# Swapping side chains on a minibinder against an MTTase N-terminal domain

The surface covered by the binder ran along a β-strand and the loop after it, and spread onto neighboring helices that offered histidine, tyrosine and arginine side chains, along with a small acidic patch. It belonged to the MTTase N-terminal domain of tRNA-2-methylthio-N(6)-dimethylallyladenosine synthase from Pelodictyon phaeoclathratiforme.

Target sequence: NTFYIHTFGCQMNQADSATITSLLQQAGYVAAESEDRAGIILLNTCAVRENAVDRIEHYLQHLQGLKKRDKRLIVGILGCIPQHQREEMFATSPAIDLLAGPDTYRTLPQLIEQARS

Starting minibinder, 92 residues: DSEEEARELLAALRALGLEEEVREAIVQAFRQLRAGRMNASFVLDTIFYFLDEGFISPRQARKVWRKLKRLVPSFNSLDDYFRSVIEYYENQ

The predicted pose of the binder on its target:
């Protein structure tokens, strides 16, 4: 149960990534030093900028390639995700296994296990 | 040792002609990485931010990326992602 958090965007996402890391570590997950060593990859997004959405889409395509090589890989999108973006992301990105907003980060272990089943 | 790497990175960024604000932000992101506070994705996204804003060119971004990969080999795991994004910008 190793995880890697890919942090996008502004300085505020640094604090969120640290909180998510601490929460997962307390639940028994281990932070990976690099994405290629992780069974769980979480994208910490702040999709307020137009250009950041494009970078997130490129990263999801990269992760789709990784999932072809490791079918157990779990990919999650974290952060404040507007309703219209959430629907679009699931429709266009088969790599995504779970979505979580800040008020549900405490349930990440449950969401990960649900995605595995 | 990490400060020597930061000085080496800064010198490379100066040699590329990057503006002071850009150099300081990239070096600070590198320091956060070495302090264990952030991982490689934060440094890479900092580079992409300045690329989006027009402060650096795709050519400059490639040179910065090459230097970072020498300093931090774990950055290699993001190489395909980096190239995908840079190629997108080069085709604009």
């Amino acid at each position: 149960n190793t995880f890697y958090i890919h942090t996008f965007g502004c300085q505020m996402n640094q604090a969120d990534s640290a909180t998510i890391t601490s929460l997962l570590q307390q639940a028994g997950y281990v932070a990976a030093e690099s994405e290629d060593r992780a069974g769980i990859i979480l994208l910490n997004t702040c999709a307020v900028r137009e250009n950041a959405v494009d970078r997130i889409e490129h990263y999801l395509q990269h992760l789709q390639g990784l999932k072809k090589r490791d079918k157990r890989l779990i990919v999650g999108i974290l952060g404040c995700i507007p309703q219209h973006q959430r629907e679009e992301m699931f429709a266009t990105s088969p790599a995504i296994d779970l979505l979580a907003g800040p008020d549900t980060y405490r349930t990440l272990p449950q969401l990960i296990e649900q995605a595995r089943s | 040792d990490s400060e020597e790497e930061a000085r080496e990175l800064l010198a490379a960024l100066r040699a590329l002609g990057l503006e002071e604000e850009v150099r300081e932000a990239i070096v600070q992101a590198f320091r956060q990485l070495r302090a264990g506070r952030m991982n490689a994705s934060f440094v890479l996204d900092t580079i992409f931010y300045f690329l989006d804003e027009g402060f650096i060119s795709p050519r400059q971004a490639r040179k910065v990326w090459r230097k970072l990969k020498r300093l931090v080999p774990s950055f290699n795991s993001l190489d395909d992602y980096f190239r995908s994004v840079i190629e997108y910008y080069e085709n604009q």

All the complexes were modeled, and the binding outcomes were predicted from those models rather than measured.

At the start, binder helix 3 and the loop before it lay against the target's strand, Y4 to T7, and reached across to target R55. Binder helix 5 met the target helix carrying H58, Y59 and H62, as well as the acidic pair E35 and D36. Each step made one or two swaps in the working design, the best binder up to that point, and was judged against it.

## Step 1: S to Q at position 41

Binder S41, in helix 3, rested against target H6 and hydrogen-bonded to the backbone of T7. With glutamine there, the design ranked far worse and was dropped. The model could not place this binder with confidence. Serine reaches a backbone from very close range, so a longer side chain may have had no room.

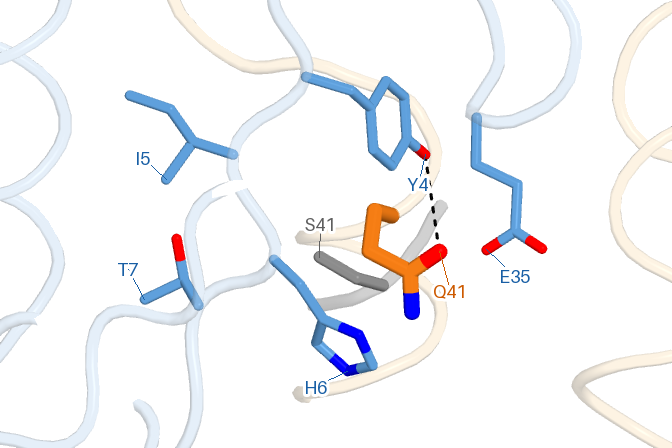
S to Q at position 41, with the old side chain in gray, the new one in orange, and target Y4, I5, H6, T7 and E35 in blue. In every panel, a dashed line is a polar contact in that particular model; some don't hold up in repeat predictions, and the text doesn't count them.

## Step 2: F to V at position 48

Farther along helix 3, binder F48 lay against target R55. The swap to valine was computed to be unfavorable, and phenylalanine stayed. No reliable arrangement of the complex emerged. An aromatic ring offers arginine a broad face to lie on, which the short, branched valine probably could not supply.

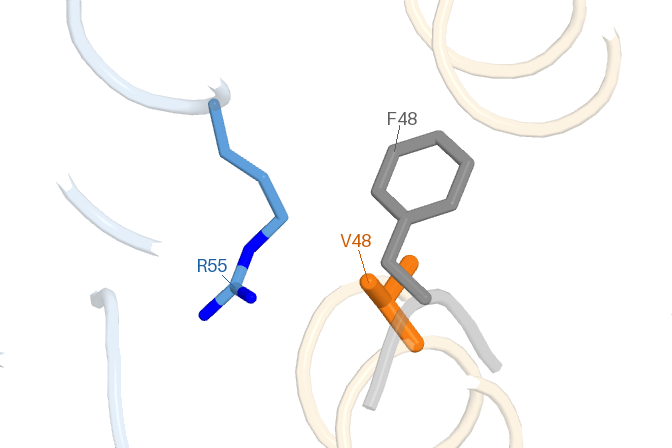
F to V at position 48, beside target R55.

## Step 3: S to G at position 41 and Y to N at position 49

These paired swaps replaced binder S41, which met target H6 and T7, and binder Y49, which only grazed target R49. The result was a poorer predicted binder and was set aside. Its placement on the target was uncertain, and the loss could not be assigned to either swap from this step alone.

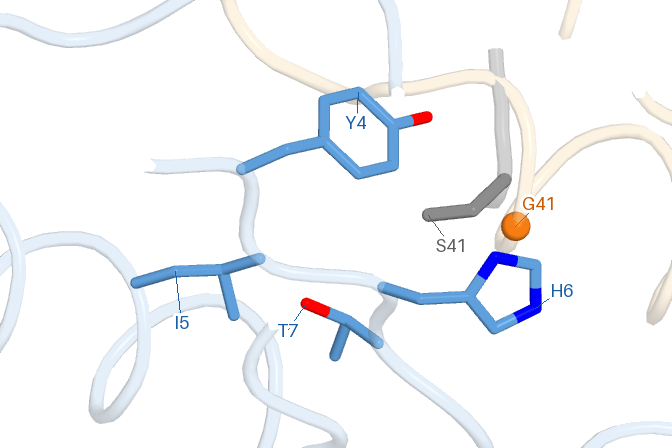
S to G at position 41, with target Y4, I5, H6 and T7.

## Step 4: Y to H at position 88

Binder Y88, in helix 5, leaned on target H58. Histidine in its place ranked better and entered the working design.

H88 made only glancing contact with target D54 and H58. Elsewhere, binder S41 settled against target T7, while binder D45 lost its contact with target F8. A smaller, polar ring may have suited this spot near an aspartate, but the contacts did not clearly explain the gain.

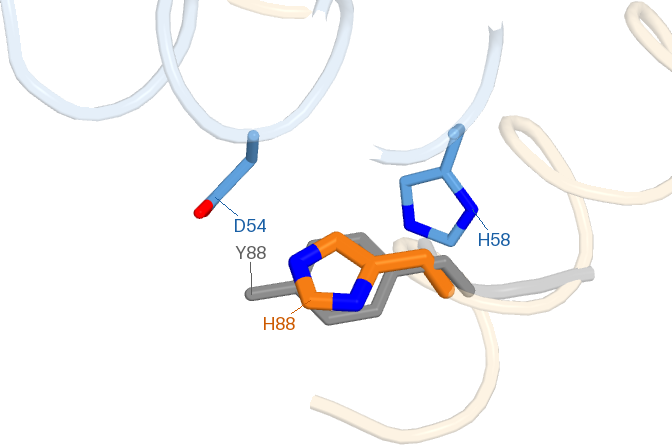
Y to H at position 88, near target D54 and H58.

## Step 5: N to T at position 39

In the loop before helix 3, binder N39 touched target Y4 and hydrogen-bonded to the backbone of I5. Threonine was predicted to diminish binding sharply and was not kept. The modeled complex was too uncertain to read for contacts. Threonine is shorter and branches next to the main chain, so it plausibly could not reproduce the reach and geometry of the amide.

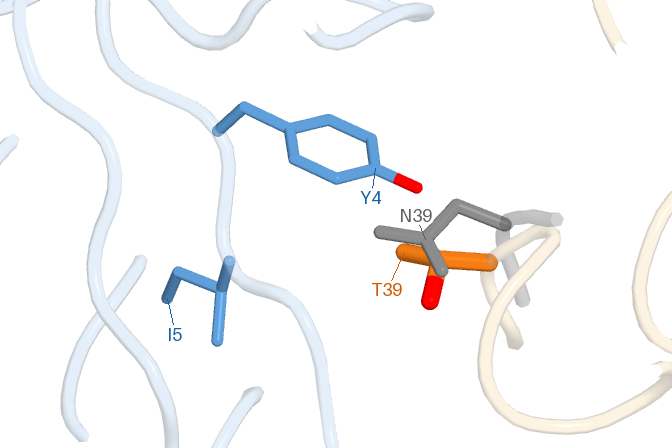
N to T at position 39, with target Y4 and I5.

## Step 6: S to G at position 41

Binder S41 now lay against both target H6 and T7, still bonded to the T7 backbone. Glycine, this time on its own, gave a much poorer predicted binder, so serine remained.

G41 made a backbone hydrogen bond to target Y4, but the serine's contacts were gone. Glycine also tends to loosen helices. Taken with the glutamine result, this suggested a site that needed a side chain, but a small one able to hydrogen-bond.

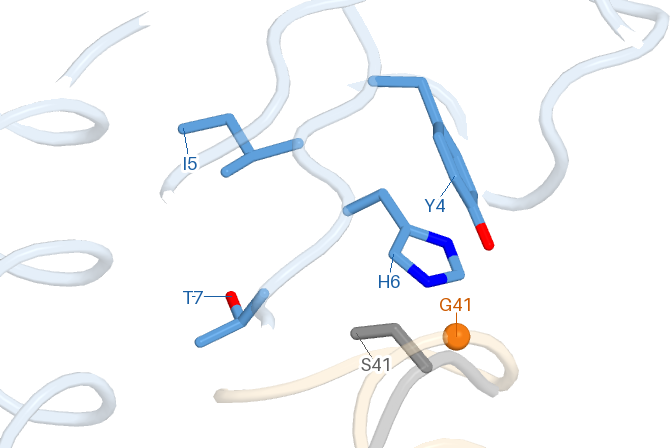
S to G at position 41, alongside target Y4 through T7.

## Step 7: D to E at position 45 and Y to N at position 49

Both swaps fell in helix 3. Binder D45 touched target G9 and bonded to its backbone, while binder Y49 brushed target R49. Together the swaps were predicted to boost binding, and both were carried forward.

E45 hydrogen-bonded to target H6, lay against H6 and F8, and formed a salt bridge with R55. Binder N49 took over the bond to the target's G9 backbone and added one to R55. Nearby, binder M38 gained contact with target T7, and binder S41 traded its packing against T7 for contact and a backbone hydrogen bond with target Y4.

Glutamate's extra methylene may have let it span H6 and R55 while asparagine satisfied the target loop. Neither swap was tested alone, so the credit belonged to the pair.

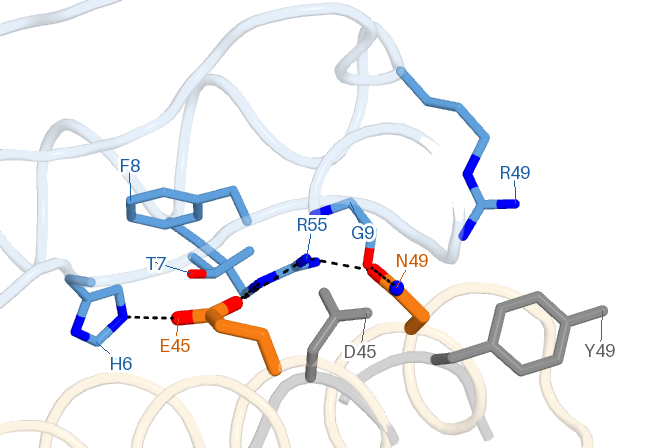
D to E at position 45 and Y to N at position 49, among target H6, T7, F8, G9, R49 and R55.

## Step 8: S to Y at position 41 and Y to L at position 81

By now binder S41 touched target Y4 and H6 and made hydrogen bonds with Y4, I5 and T7. Binder Y81, in helix 5, nestled among target H6, H58, Y59 and H62. The double swap ranked far worse and was discarded.

The model found no dependable way to seat this binder. Tyrosine could have crowded the strand, and leucine could have filled the cluster of target rings less well, but the two effects could not be separated.

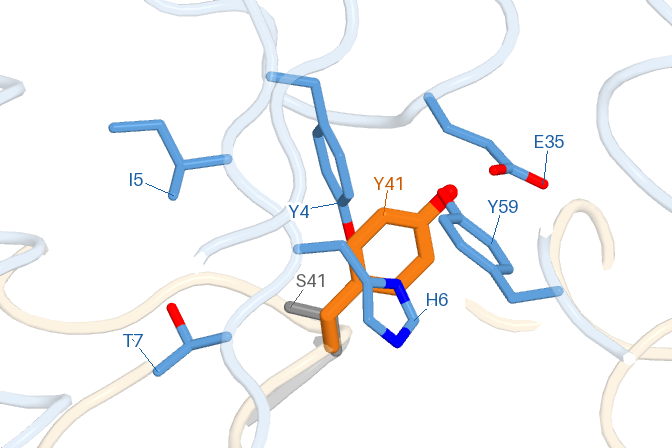
S to Y at position 41, with the variant laid onto the earlier design's pose, near target Y4 through T7, E35 and Y59.

## Step 9: N to T at position 39

This swap returned in a working design where binder N39 hydrogen-bonded to target Y4, in addition to touching it and bonding to the I5 backbone. The threonine variant was expected to be a weaker binder and was not adopted.

T39 preserved the contact with Y4 and the bond to I5, but lacked the hydrogen bond to Y4. Binder L78 and Y81 also lost touch with target E35 and H62, respectively. A hydroxyl apparently did only part of the job of an amide, which has separate donor and acceptor groups.

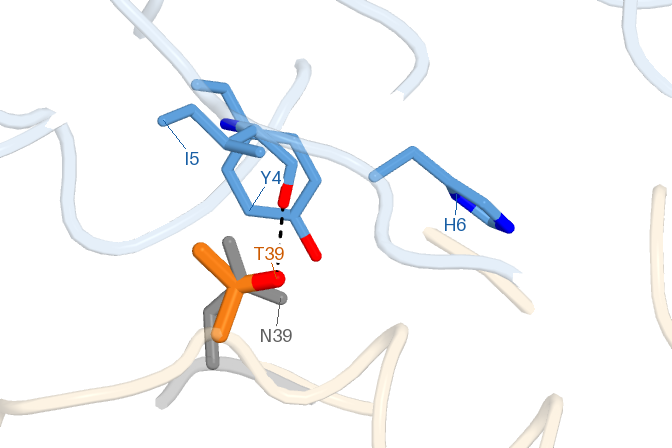
N to T at position 39, with target Y4, I5 and H6.

## Step 10: S to A at position 77

Binder S77, in helix 5, sat against target D36. Alanine left predicted binding about the same, and the working design kept serine. A77 made the same contact, which suggested that the hydroxyl contributed little at this stage.

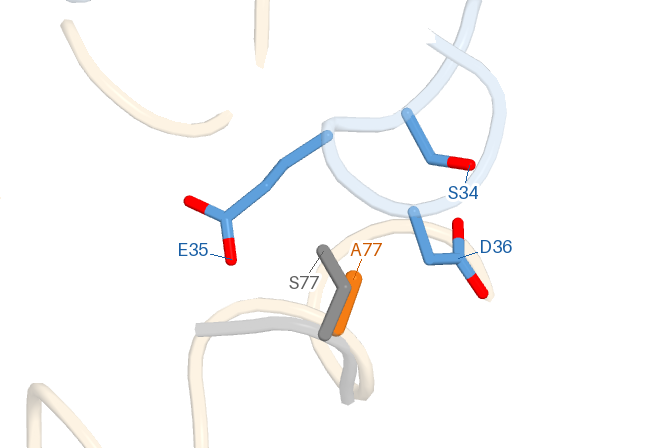
S to A at position 77, next to target S34, E35 and D36.

## Step 11: N to G at position 39

Binder N39 still held its hydrogen bonds to target Y4 and the I5 backbone. Replacing it with glycine was computed to be highly unfavorable, and asparagine stayed.

G39 scarcely reached Y4. Its neighbors suffered too: binder M38 lost target T7, and binder S41 lost its packing against Y4 and its bond to the I5 backbone. The asparagine therefore seemed to help hold this whole stretch of the binder against the strand.

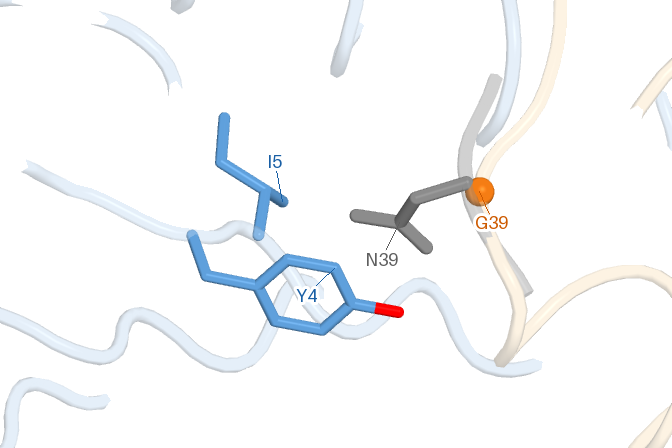
N to G at position 39, beside target Y4 and I5.

## Step 12: F to D at position 48

This swap put a negative charge where binder F48 lay against the positively charged target R55. The variant was a far poorer predicted binder and was rejected.

D48 did touch R55 and formed a salt bridge with it, and binder D52 gained a hydrogen bond to target N51. In helix 5, however, binder S77 lost target D36 and binder V85 lost target H58. As with valine, losing the broad ring was the likely cost. Binder E45 and D52 already supplied acids nearby, so another may not have repaid the penalty for shedding its water.

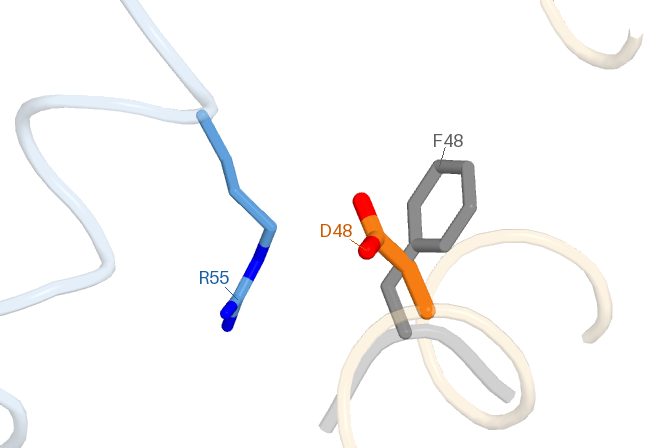
F to D at position 48, with target R55.

## Step 13: Q to A at position 32

Binder Q32 reached from helix 2 to touch target Q14. The alanine version ranked about level with the working design, which was left as it was. A32 hardly met Q14, so that packing contact was probably worth little.

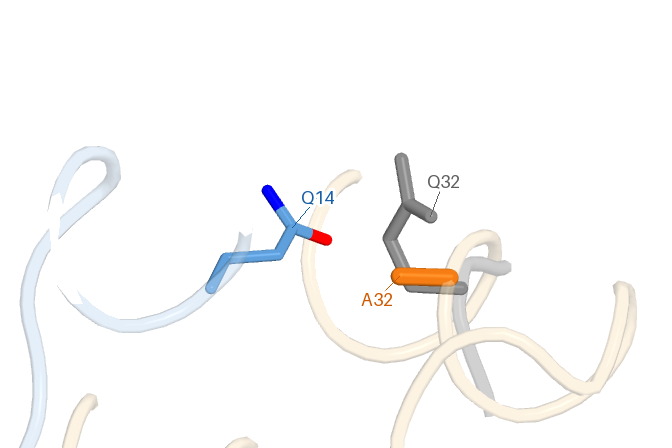
Q to A at position 32, near target Q14.

## Step 14: N to E at position 49

Binder N49 hydrogen-bonded to target R55 and the backbone of G9. With glutamate, the design was expected to be a stronger binder, and it became the working design.

E49 gave up the G9 bond, touched target C10 and formed a salt bridge with R55. Elsewhere, binder Q32 gained a hydrogen bond to target Q14, binder F42 met target Q11, and binder S77 met target E35. A negative charge likely suited a surface bearing both R49 and R55. Unlike the aspartate at position 48, this acid arrived with the F48 ring still in place.

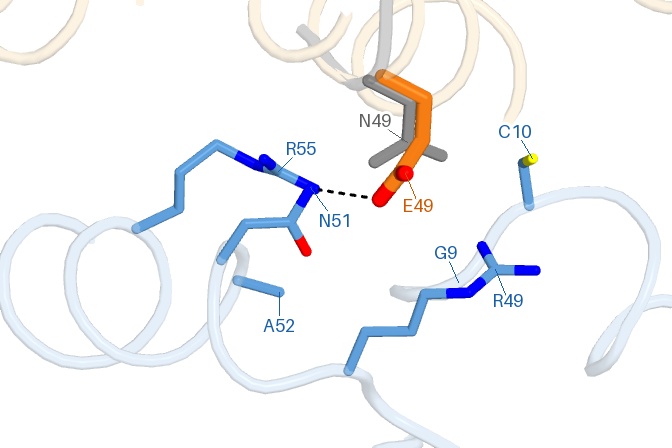
N to E at position 49, among target G9, C10, R49, N51, A52 and R55.

## Step 15: V to D at position 72

Binder V72 sat in the loop before helix 5 and had no lasting contact with the target. Aspartate was computed to be favorable and was kept.

D72 made no consistent contact either. Binder S77 now hydrogen-bonded to target E35 instead of simply resting on it, while binder L78 and Q32 lost their packing against target E35 and Q14, respectively. These shifts offered no clear explanation. Aspartate often stabilizes turns and helix starts, so an indirect effect on helix 5 was one possibility.

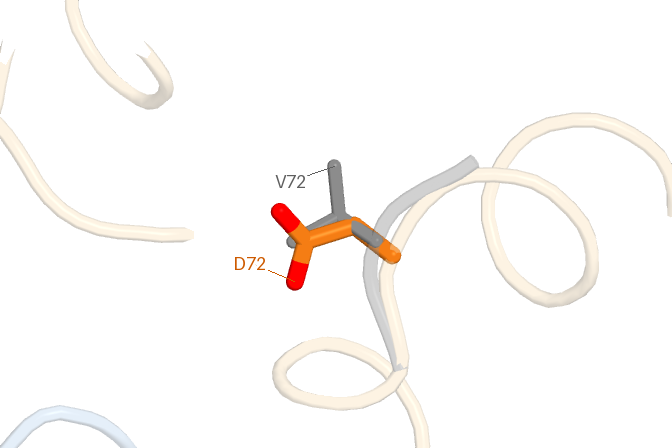
V to D at position 72, with no target residue close enough to be drawn.

## Step 16: N to I at position 39

Here a hydrophobic side chain replaced binder N39, the hydrogen-bond partner of target Y4 and the I5 backbone. The swap was predicted to diminish binding greatly and went no further.

I39 touched target I5 but made neither hydrogen bond. Binder M38 lost target T7 and binder S74 lost target S34, although binder S77 regained its packing against E35. Along with threonine and glycine, isoleucine pointed to a need for the amide's hydrogen bonds that bulk could not meet.

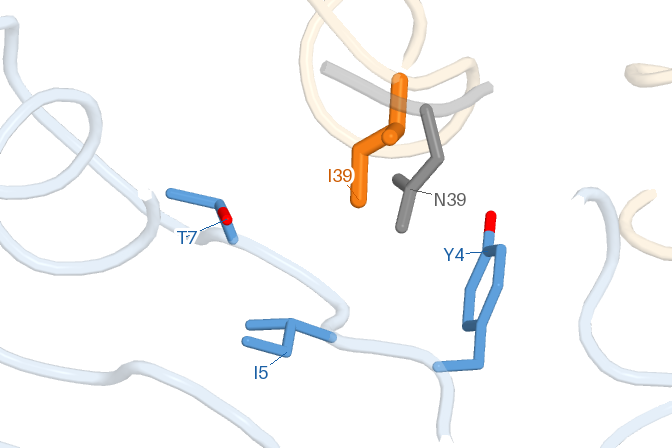
N to I at position 39, with target Y4, I5 and T7.

## Step 17: F to W at position 48

Binder F48, still lying against target R55, was exchanged for the larger tryptophan. Predicted binding was essentially unchanged, and phenylalanine was retained.

W48 also lay against R55, and binder D52 gained a hydrogen bond to target N51. Since valine and aspartate had both fared worse, an aromatic face appeared to be what mattered, with no evident benefit from enlarging it.

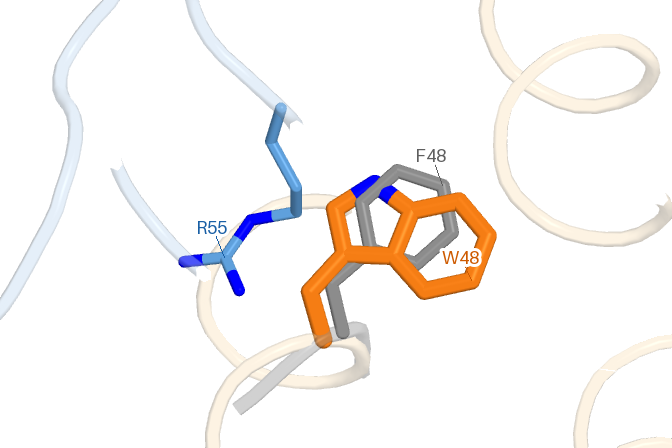
F to W at position 48, beside target R55.

## The final design

The best design was the one produced in step 15. It ranked far better than the start, and its interface was predicted with confidence. It carried D to E at position 45, Y to E at position 49 (by way of N), V to D at position 72 and Y to H at position 88. In its final model, binder E49 formed salt bridges with both target R49 and R55, and binder E53 also paired with target R49.

Final sequence: DSEEEARELLAALRALGLEEEVREAIVQAFRQLRAGRMNASFVLETIFEFLDEGFISPRQARKVWRKLKRLDPSFNSLDDYFRSVIEHYENQ

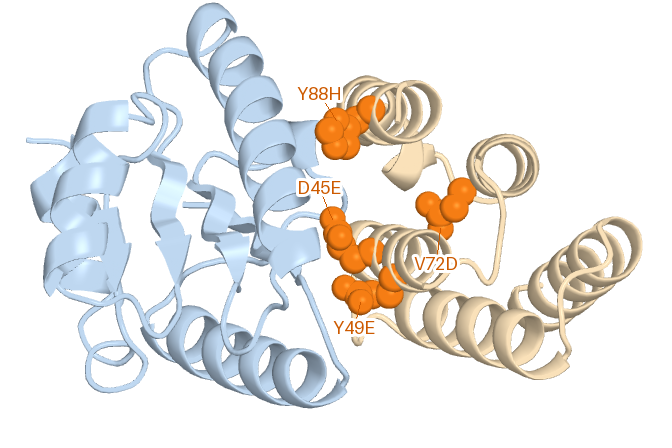
The whole final complex, with the target in pale blue, the binder in pale orange, and side chains that differ from the start as orange spheres.

## What this target wants from a binder

Along the target strand from Y4 to T7, the predictions favored compact hydrogen-bonding side chains: asparagine at binder position 39 and serine at 41. Every variant that replaced either ranked worse, whether the replacement was smaller, bulkier or more hydrophobic.

Around target R55, they favored an aromatic ring at binder position 48, either F or W, flanked by acids. Glutamate at 49 helped as a single swap, glutamate at 45 arrived in a favorable pair, and D52 supplied another salt bridge. Valine and aspartate at 48 were choices to avoid, even when a new salt bridge formed.

On binder helix 5, the predictions preferred histidine to tyrosine at 88, near target H58. Binder Y81 sat among the target's rings in both the starting and final models, though its contribution was never isolated. Binder positions 32 and 77 tolerated alanine when tested, and aspartate at 72 was favored without any steady contact of its own.

Overall, the predictions favored keeping the close polar fit at the strand and the ring against R55, with negative charge placed around that ring, facing the target's arginines.